# Predicted effects of nanobody edits against a Type I restriction DNA-specificity domain

## Target surface and starting template

The target is a bacterial Type I restriction modification DNA specificity domain-containing protein, a family that helps recognise DNA sequences. The binder, a nanobody of 121 residues, covers a surface built from helices and the loops beside them. All binding effects described here are computed predictions; none has been measured.

Target sequence: MKLIPQKKFFNYFEYLMKKSEDFILFKDLFNIRAGNYLYSNAYQEGITPYITASNKNNGINSRIDLKPEFSKNSITTEKINCTVFYQAENYCASSDINIFNPKFKFNYKIGLFIATVINFNENFRWNYGRQSRVGDSNKIKIKLPIKGNELGPVINIDKLYHREGYIPDFEFMENYIDSLPYGDLLAEIL

Starting binder sequence: QVQLQESGGGLVQAGGSLRLSCAASRSIDNALSLNWYRQPPGMQRELVATIYFTGKTKYADSVKGRFTISRDRARNTVYLQMNSLKPEDTGVYYCNANIPSPSGGYSIDYWGQGTQVTVSS

Modelled complex:
Amino acid sequence: MKLIPQKKFFNYFEYLMKKSEDFILFKDLFNIRAGNYLYSNAYQEGITPYITASNKNNGINSRIDLKPEFSKNSITTEKINCTVFYQAENYCASSDINIFNPKFKFNYKIGLFIATVINFNENFRWNYGRQSRVGDSNKIKIKLPIKGNELGPVINIDKLYHREGYIPDFEFMENYIDSLPYGDLLAEIL
Amino acid sequence: QVQLQESGGGLVQAGGSLRLSCAASRSIDNALSLNWYRQPPGMQRELVATIYFTGKTKYADSVKGRFTISRDRARNTVYLQMNSLKPEDTGVYYCNANIPSPSGGYSIDYWGQGTQVTVSS
């Protein structure tokens, strides 16, 4: 599922993110693997989403009768247009699709937030497209809000998420999705 | 820095009403959320009501239909109207504002000192 922010929402978000910290998307946050292409004669109609290089319908090209290969609560990108979707169902995916399995606390709200940030960041999409084609996905970065208090950023001494110890503000991400007109409704549907 | 000051607490009989106010020392128009929490005797602090910067509101199930959060932007004040009060609503009520840091990149929670609400049976 892809949440398309309105212009007011995106402008306010950019204001908040102006001093956000870069996270290495694939090294610090996700494990990545490619999907496995399925020829059309290898399956029939069923219930399992088959994710391909599509910008629409959450990337679902068809529903097939095969056992899902990839777990829900993950993010998919297609390698050509770099469109990013949060996947709420277990699925199969084509070889043109990268699957991002989170290394951290992850739910659909955090997934929708991250997908939205990526989809509307043209500099990220340009760098991702270049890096994924040359096979160096470990250098692709995303800006995320960080946890802080009146004394400044909160630092994790074990550096679980960032080399400087910054912590993604997952509660901010969840609250921001909840603040949208249909955030509560999405929780009921997913 | 933002200072929050709650008022309007007190002793009330079950079935009664109270209106809590939380005045901010400066503009809170840029707050991502304004919140009321409560801490019942011997229990952990719990979220009661939220109003987001979009105007959307959210309530704990235990208070839905009885409590209403609102704000007055001109007075930099957030309110909690509490109707049909029950003894279970007894506790210290805290105002909270989640506000973007001046330097950006994160948000900061500001808390009031709390106001006691006691609902007698």
């Amino acid at each position: 599922m892809k949440l398309i922010p309105q212009k007011k929402f995106f402008n306010y978000f950019e204001y908040l993110m102006k001093k956000s910290e870069d996270f290495i998307l694939f090294k610090d946050l996700f494990n990545i693997r490619a999907g496995n292409y399925l020829y059309s004669n290898a399956y029939q109609e069923g219930i399992t989403p088959y994710i391909t290089a599509s910008n629409k319908n959450n990337g679902i090209n068809s529903r097939i009768d095969l056992k899902p290969e990839f777990s829900k609560n993950s993010i998919t990108t297609e390698k050509i247009n770099c469109t990013v979707f949060y996947q709420a169902e277990n699925y199969c995916a084509s070889s043109d699709i990268n699957i991002f399995n989170p290394k951290f606390k992850f739910n659909y709200k955090i997934g929708l937030f991250i997908a939205t940030v990526i989809n509307f960041n043209e500099n990220f999409r340009w760098n991702y497209g270049r890096q994924s084609r040359v096979g160096d996905s470990n250098k692709i970065k995303i800006k995320l809000p960080i946890k802080g208090n009146e004394l400044g950023p909160v630092i994790n001494i074990d550096k679980l998420y960032h080399r400087e110890g910054y912590i993604p503000d997952f509660e901010f991400m969840e609250n921001y999705i909840d603040s949208l007109p249909y955030g509560d409704l999405l929780a009921e549907i997913l | 820095q933002v200072q929050l000051q709650e008022s309007g607490g007190g002793l009330v009989q079950a079935g009664g009403s109270l209106r809590l106010s939380c005045a901010a020392s400066r503009s809170i128009d840029n707050a991502l959320s304004l919140n009321w929490y409560r801490q019942p005797p011997g229990m952990q602090r719990e979220l009661v009501a939220t109003i987001y910067f979009t105007g959307k509101t959210k309530y704990a199930d235990s208070v839905k239909g009885r409590f209403t959060i609102s704000r007055d932007r001109a007075r930099n004040t957030v309110y909690l109207q509490m109707n049909s009060l029950k003894p279970e609503d007894t506790g210290v009520y805290y105002c909270n504002a989640n506000i973007p840091s001046p330097s950006g990149g994160y948000s900061i929670d500001y808390w009031g000192q709390g106001t006691q609400v006691t609902v007698s049976s």

Numbering is sequential along each chain, not an antibody scheme. On the target, one part of the surface is helical and mostly aromatic or nonpolar (Y12, Y15, L16, F172, Y176), with polar and acidic residues nearby (N175, D178, S179, D184). The other part is loop: K19 and S20, then the stretch from L144 to P153, which is rich in glycine and proline and carries the acidic E150.

The starting binder has no confidently modelled placement on this surface. It serves as the first template, meaning the best design so far. A mutant replaces the template only if it is predicted to bind better.

## G to I at position 105

The edit G to I at position 105 is likely detrimental to binding the target, relative to the template, which is kept. Position 105 is in CDR3 of the binder. Neither residue has a confidently placed contact, so the contacts do not explain the result. Isoleucine does add nonpolar bulk where glycine has no side chain, and the loop may not accommodate it.

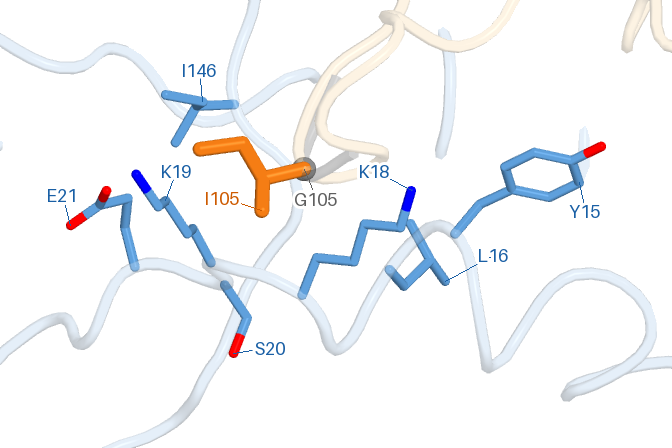
Close-up of G105I, with the old side chain in gray, the new one in orange and target residues including L16, K19 and I146 in blue. Only one of the repeated predictions is pictured each time, with dashes for its possible hydrogen bonds; the discussion ignores those that don't recur across predictions.

## Y to H at position 52

The Y to H mutant at position 52, modelled in complex with the target, is seemingly a weaker binder, and the template stands. This CDR2 residue has no confident contact before or after the edit. Histidine is a smaller, more polar ring than tyrosine, which may matter, but the model shows no specific interaction being lost.

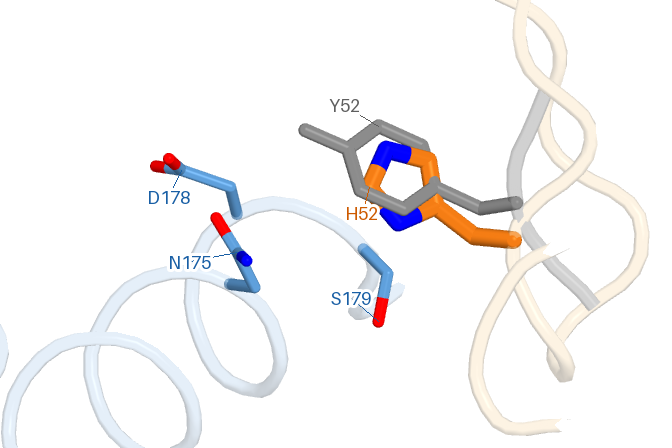
Close-up of Y52H, with target residues N175, D178 and S179.

## G to S at position 105

With G to S at position 105 of the binder, predicted affinity is decreased relative to the template, so the edit is not carried forward. Again no confident contact exists on either side of the comparison. Serine is small and polar, unlike isoleucine, yet it also fares worse in the prediction; a plausible reading is that this position disfavors any side chain.

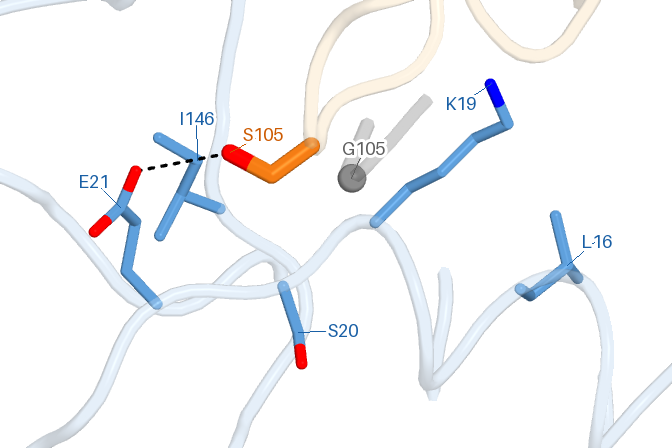
Close-up of G105S, with target residues including L16, K19 and I146.

## Y to E at position 52

The Y to E mutant at position 52 is dropped: it is predicted to bind the target worse than the template. Glutamate replaces an aromatic ring with a negative charge. That could be unwelcome on a surface containing acidic residues, but without a confident placement this remains a guess.

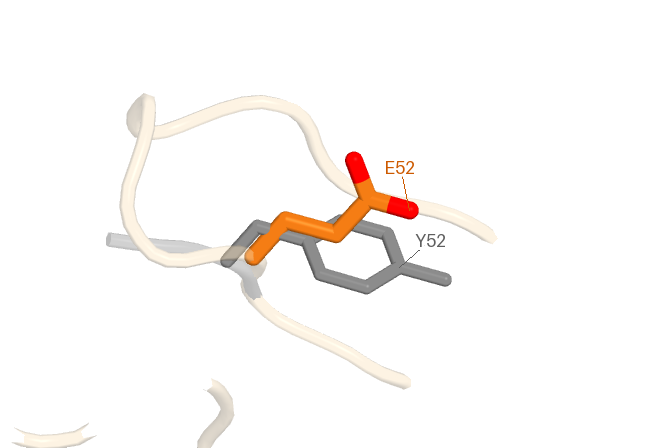
Close-up of Y52E, with the old binder laid onto the new pose and no target residue close enough to be drawn.

## S to Y at position 107 with I to V at position 108

The prediction is that S to Y at position 107 together with I to V at position 108 strengthens binding, and this double mutant becomes the new template. Both residues are in CDR3. Neither original side chain has a confident contact, whereas the new Y107 rests against the target's L16 and F172, and V108 against its N149. A large aromatic side chain plausibly suits the nonpolar L16 and F172 better than a small polar serine. The edits come together, so their shares cannot be separated.

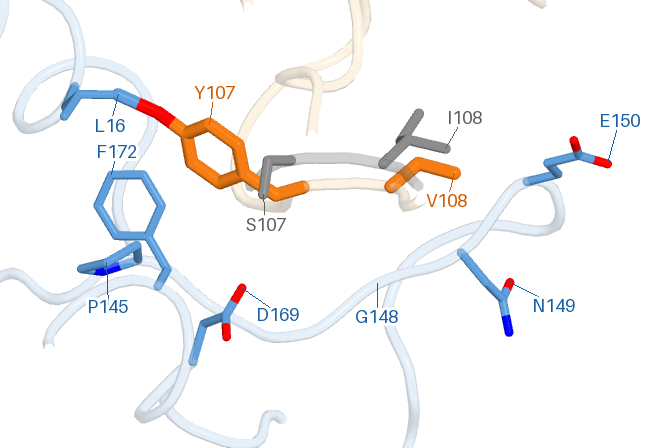
Close-up of S107Y and I108V, with target residues including L16, N149 and F172.

## Y to H at position 52 with N to V at position 98

Y to H at position 52 combined with N to V at position 98 is likely strongly detrimental to binding the target, relative to the template, which is retained. In the template, Y52 now lies against the target's D178 and S179, while N98 in CDR3 only grazes F172. The double mutant has no confident placement. The larger contact at risk is that of Y52, though the pair does not show which edit does the damage.

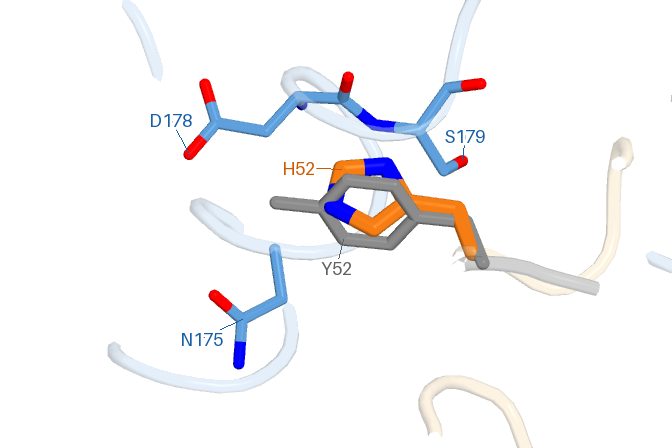
Close-up of Y52H, laid onto the earlier design's pose, with target residues N175, D178 and S179.

## K to P at position 56 with Y to R at position 106

The mutant carrying K to P at position 56 and Y to R at position 106, modelled in complex with the target, is seemingly a far weaker binder; the template is unchanged. In the template, the K56 side chain in CDR2 hydrogen-bonds to the backbone of the target's D178 and L180, forms a salt bridge with D184 and touches S179. Y106 in CDR3 covers I146, G148, G152 and P153. None of this is confidently retained. Proline lacks the lysine's positive charge, and arginine lacks tyrosine's ring, so either edit could contribute.

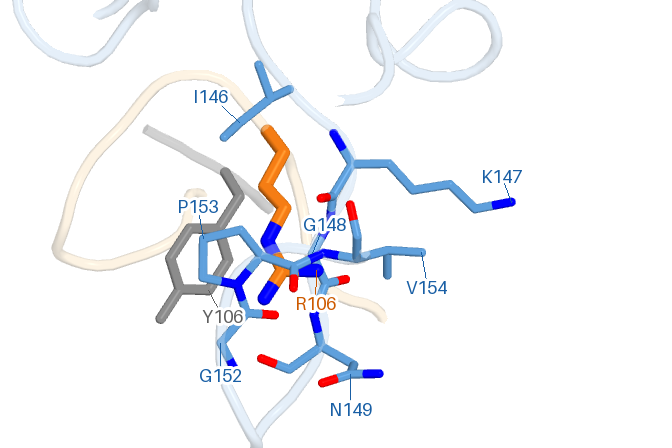
Close-up of Y106R, laid onto the earlier design's pose, with target residues including I146, G148, G152 and P153.

## Y to H at position 52 with G to A at position 105

With Y to H at position 52 and G to A at position 105, predicted affinity is greatly decreased relative to the template, and neither edit is kept. Y52 again loses its place against D178 and S179 of the target, and G105 loses light contact with K19 and I146. Histidine's smaller ring may cover the D178 and S179 patch less well, but alanine's added methyl group could also contribute.

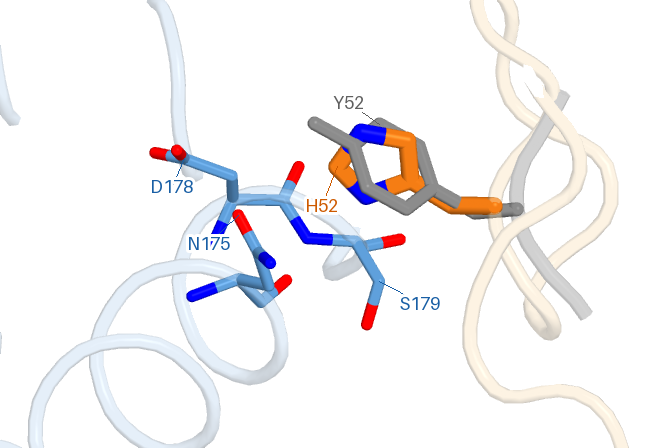
Close-up of Y52H, laid onto the earlier design's pose, with target residues N175, D178 and S179.

## Y to P at position 52

The Y to P mutant at position 52 is dropped, being predicted to bind the target far worse. Here the edit stands alone, so the predicted loss can be assigned to this position. The contact between Y52 and the target's D178 and S179 disappears along with the confident placement. Proline is small and not aromatic, and probably cannot replace the surface tyrosine covers.

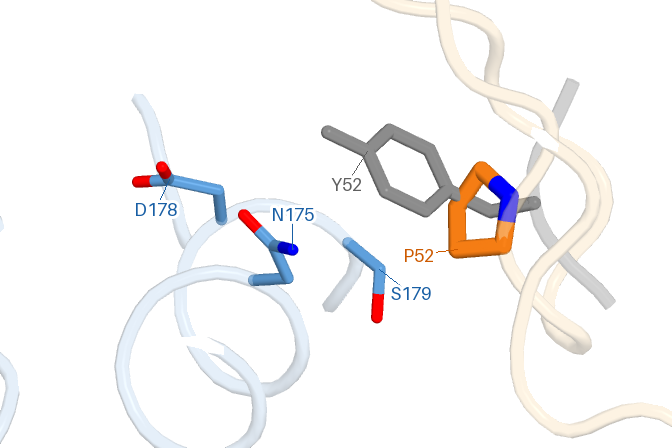
Close-up of Y52P, with target residues N175, D178 and S179.

## T to S at position 54 with G to Q at position 105

T to S at position 54 with G to Q at position 105 is predicted to weaken binding, and the template remains in place. The T54 side chain in CDR2 hydrogen-bonds to the backbone of the target's S179 and also touches F9 and S179; G105 makes only slight contact with K19 and I146. Serine keeps the hydroxyl but loses a methyl group, while glutamine adds a long polar side chain. The confident placement is lost, and the pair leaves the cause unresolved.

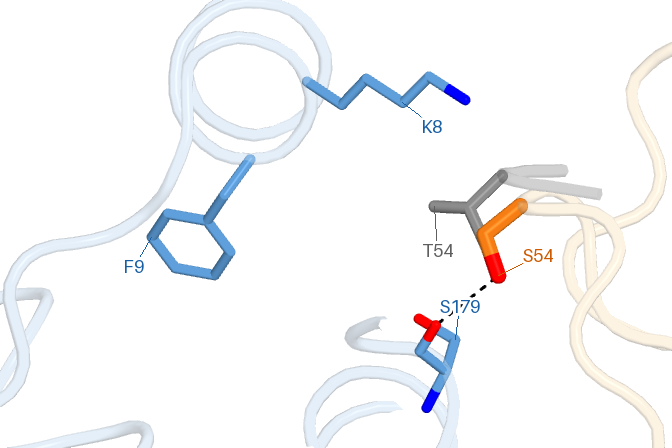
Close-up of T54S, with target residues K8, F9 and S179.

## Y to F at position 107

Y to F at position 107 is likely neutral for binding the target, relative to the template, and is not carried forward. Phenylalanine keeps the same contacts with the target's L16 and F172 that tyrosine makes. The edit removes only a hydroxyl, which suggests that this group contributes little. A contact between the binder's Q1 and the target's E150 is lost elsewhere, without a visible cost in the prediction.

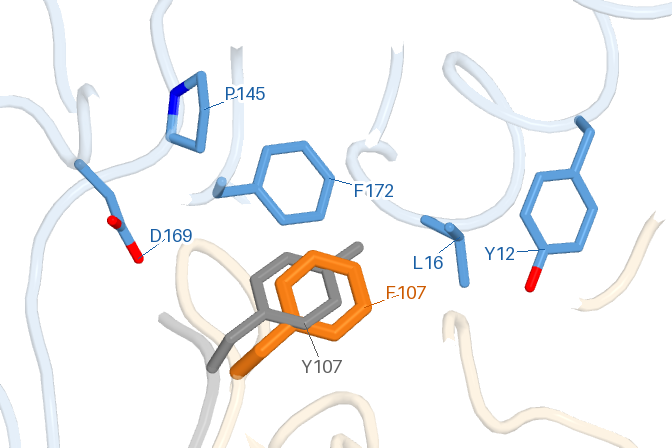
Close-up of Y107F, with target residues including Y12, L16 and F172.

## Y to E at position 52, on the current template

The Y to E mutant at position 52, modelled in complex with the target, is seemingly a much weaker binder, and the template stays. Unlike the first test of this edit, the comparison now starts from a defined contact: Y52 against the target's D178 and S179. Glutamate brings a negative charge towards the acidic D178, so repulsion, together with the lost ring, is a reasonable inference.

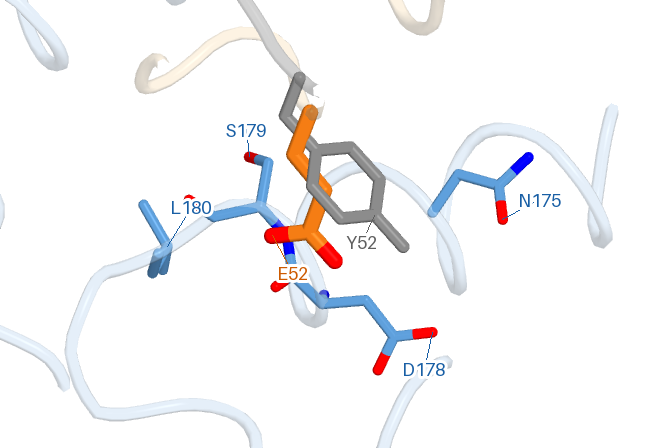
Close-up of Y52E, laid onto the earlier design's pose, with target residues N175, D178, S179 and L180.

## L to F at position 32

With L to F at position 32, predicted affinity is increased relative to the template, and the mutant becomes the new template. L32, in CDR1, touches the target's F172 and N175. F32 keeps both and adds Y176 and S179, consistent with a larger aromatic side chain covering more of the helical surface. Elsewhere, the binder's K58 gains a salt bridge with D178, while Q1 loses E150 and F53 loses S179.

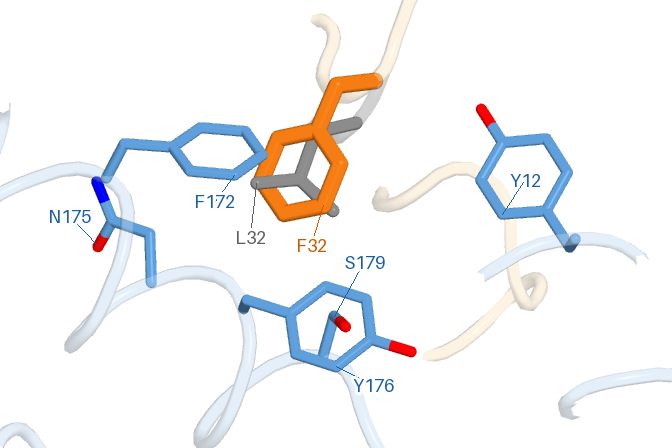
Close-up of L32F, with target residues Y12, F172, N175, Y176 and S179.

## G to E at position 104 with Y to D at position 107

The mutant with G to E at position 104 and Y to D at position 107 is dropped, since it is predicted to bind the target far worse. In the template, G104 just reaches K19 of the target, and Y107 sits against L16 and F172. Neither new residue has a confident contact. Aspartate puts a charge where the neighbours are nonpolar, a likely penalty, but the contribution of E104 is not isolated.

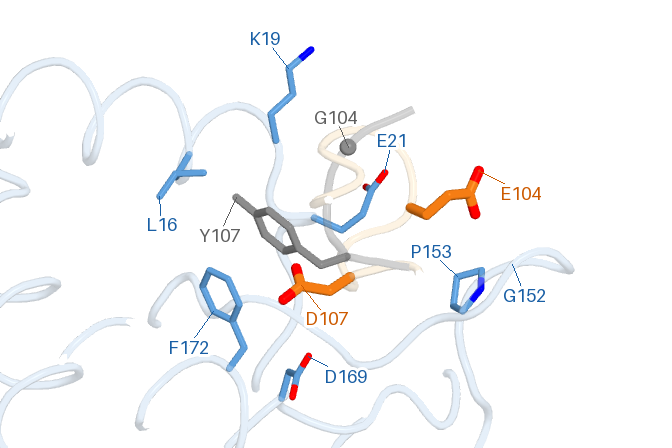
Close-up of Y107D and G104E, laid onto the earlier design's pose, with target residues including L16, K19 and F172.

## F to M at position 53 with Y to K at position 107

F to M at position 53 with Y to K at position 107 is predicted to reduce affinity, so the template is kept. F53, in CDR2, touches the target's Y12 and Y176; M53 keeps only Y12. K107 keeps L16 but loses F172. The binder also shifts, costing F32 its contact with F172, Y106 its contact with I146, and G105 a backbone-to-backbone hydrogen bond with I146. A charged lysine beside nonpolar residues is one plausible cause, but the edits are not separated.

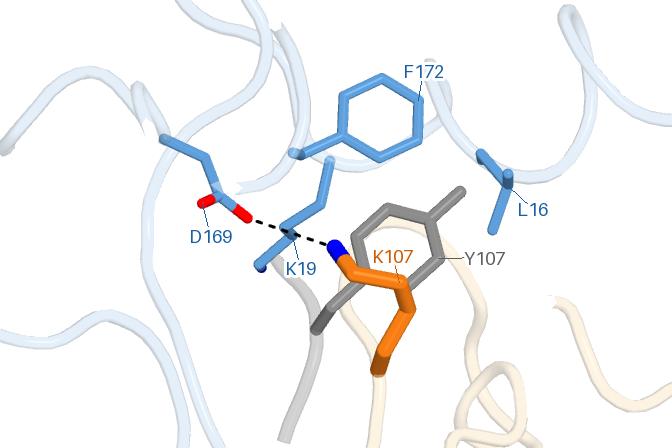
Close-up of Y107K, with target residues L16, K19, D169 and F172.

## F to L at position 32 with Y to A at position 107

F to L at position 32 with Y to A at position 107 is likely, relative to the template, strongly detrimental to binding the target, and neither edit is adopted. F32 gives up its contacts with the target's F172, N175, Y176 and S179, and Y107 its contacts with L16 and F172. Both replacements are smaller, so lost nonpolar coverage is the natural inference, shared between two positions.

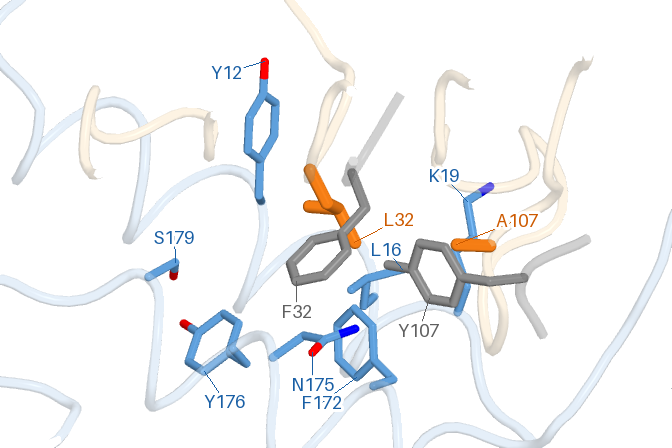
Close-up of F32L and Y107A, with target residues including L16, F172, N175 and Y176.

## Y to M at position 107

The Y to M mutant at position 107, modelled in complex with the target, is seemingly a stronger binder, and it replaces the template. M107 touches the same two target residues as Y107, L16 and F172. Elsewhere in CDR3, P100 gains contact with L16, and the backbone of P102 gains a hydrogen bond to K19. Methionine is nonpolar and flexible, which may suit this site, and an aromatic ring is evidently not required in the model.

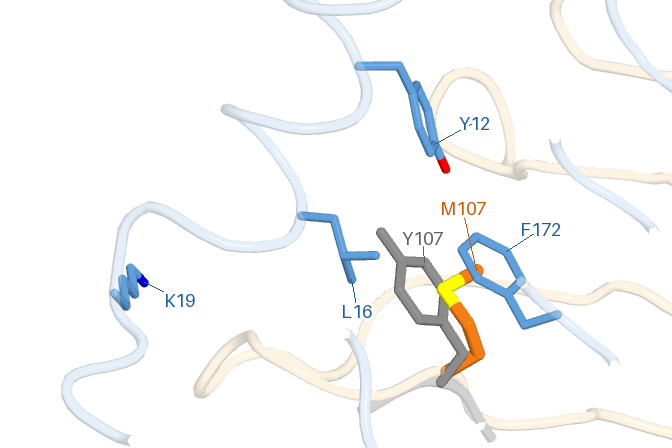
Close-up of Y107M, with target residues Y12, L16, K19 and F172.

## The best design

The overall best design is this last template, carrying F32, M107 and V108. It is predicted to bind far better than the starting binder, and its modelled interface is confident.

Final binder sequence: QVQLQESGGGLVQAGGSLRLSCAASRSIDNAFSLNWYRQPPGMQRELVATIYFTGKTKYADSVKGRFTISRDRARNTVYLQMNSLKPEDTGVYYCNANIPSPSGGYMVDYWGQGTQVTVSS

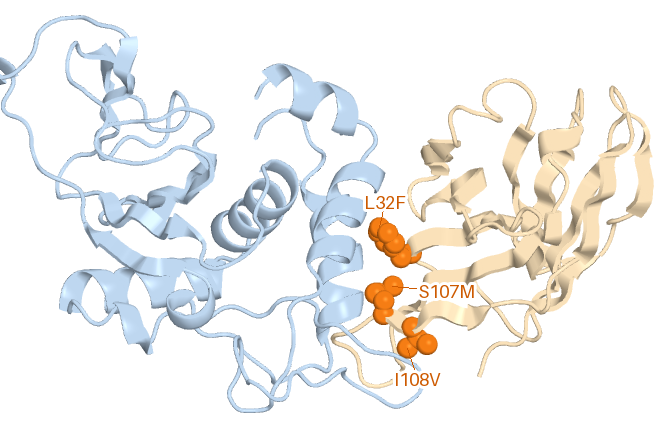
The whole final complex, with the target in pale blue, the binder in pale orange and the side chains that differ from the start as orange spheres.

## What this target wants from a binder

The predictions favor a binder that covers the helical surface with nonpolar and aromatic side chains and secures its edges with hydrogen bonds. At position 32, phenylalanine is favored over leucine, plausibly because it reaches more of the target around F172, N175, Y176 and S179. At position 107, the contact with L16 and F172 calls for a sizeable, uncharged side chain: methionine is favored, and tyrosine and phenylalanine are about equal. Aspartate, lysine and alanine all appear in mutants predicted to bind less well, though always beside a second edit.

Position 52 favors tyrosine against D178 and S179. Proline and glutamate each fare worse alone in the predictions, as does histidine on the starting binder, so these replacements are best avoided. Position 105 favors glycine, whose backbone hydrogen-bonds with the backbones of L16 and I146 in the final model. Isoleucine and serine are each predicted to be worse there alone, while alanine and glutamine were tried only in pairs.

Other positions rest on less certain evidence. K56 offers side-chain hydrogen bonds to the backbone of D178 and L180, T54 offers one to the backbone of S179, Y106 covers the loop from I146 to P153, and F53 covers Y12 and Y176. Edits at these positions accompany lower predicted affinity, but only in combination, so keeping the original residues is the cautious choice rather than a proven need.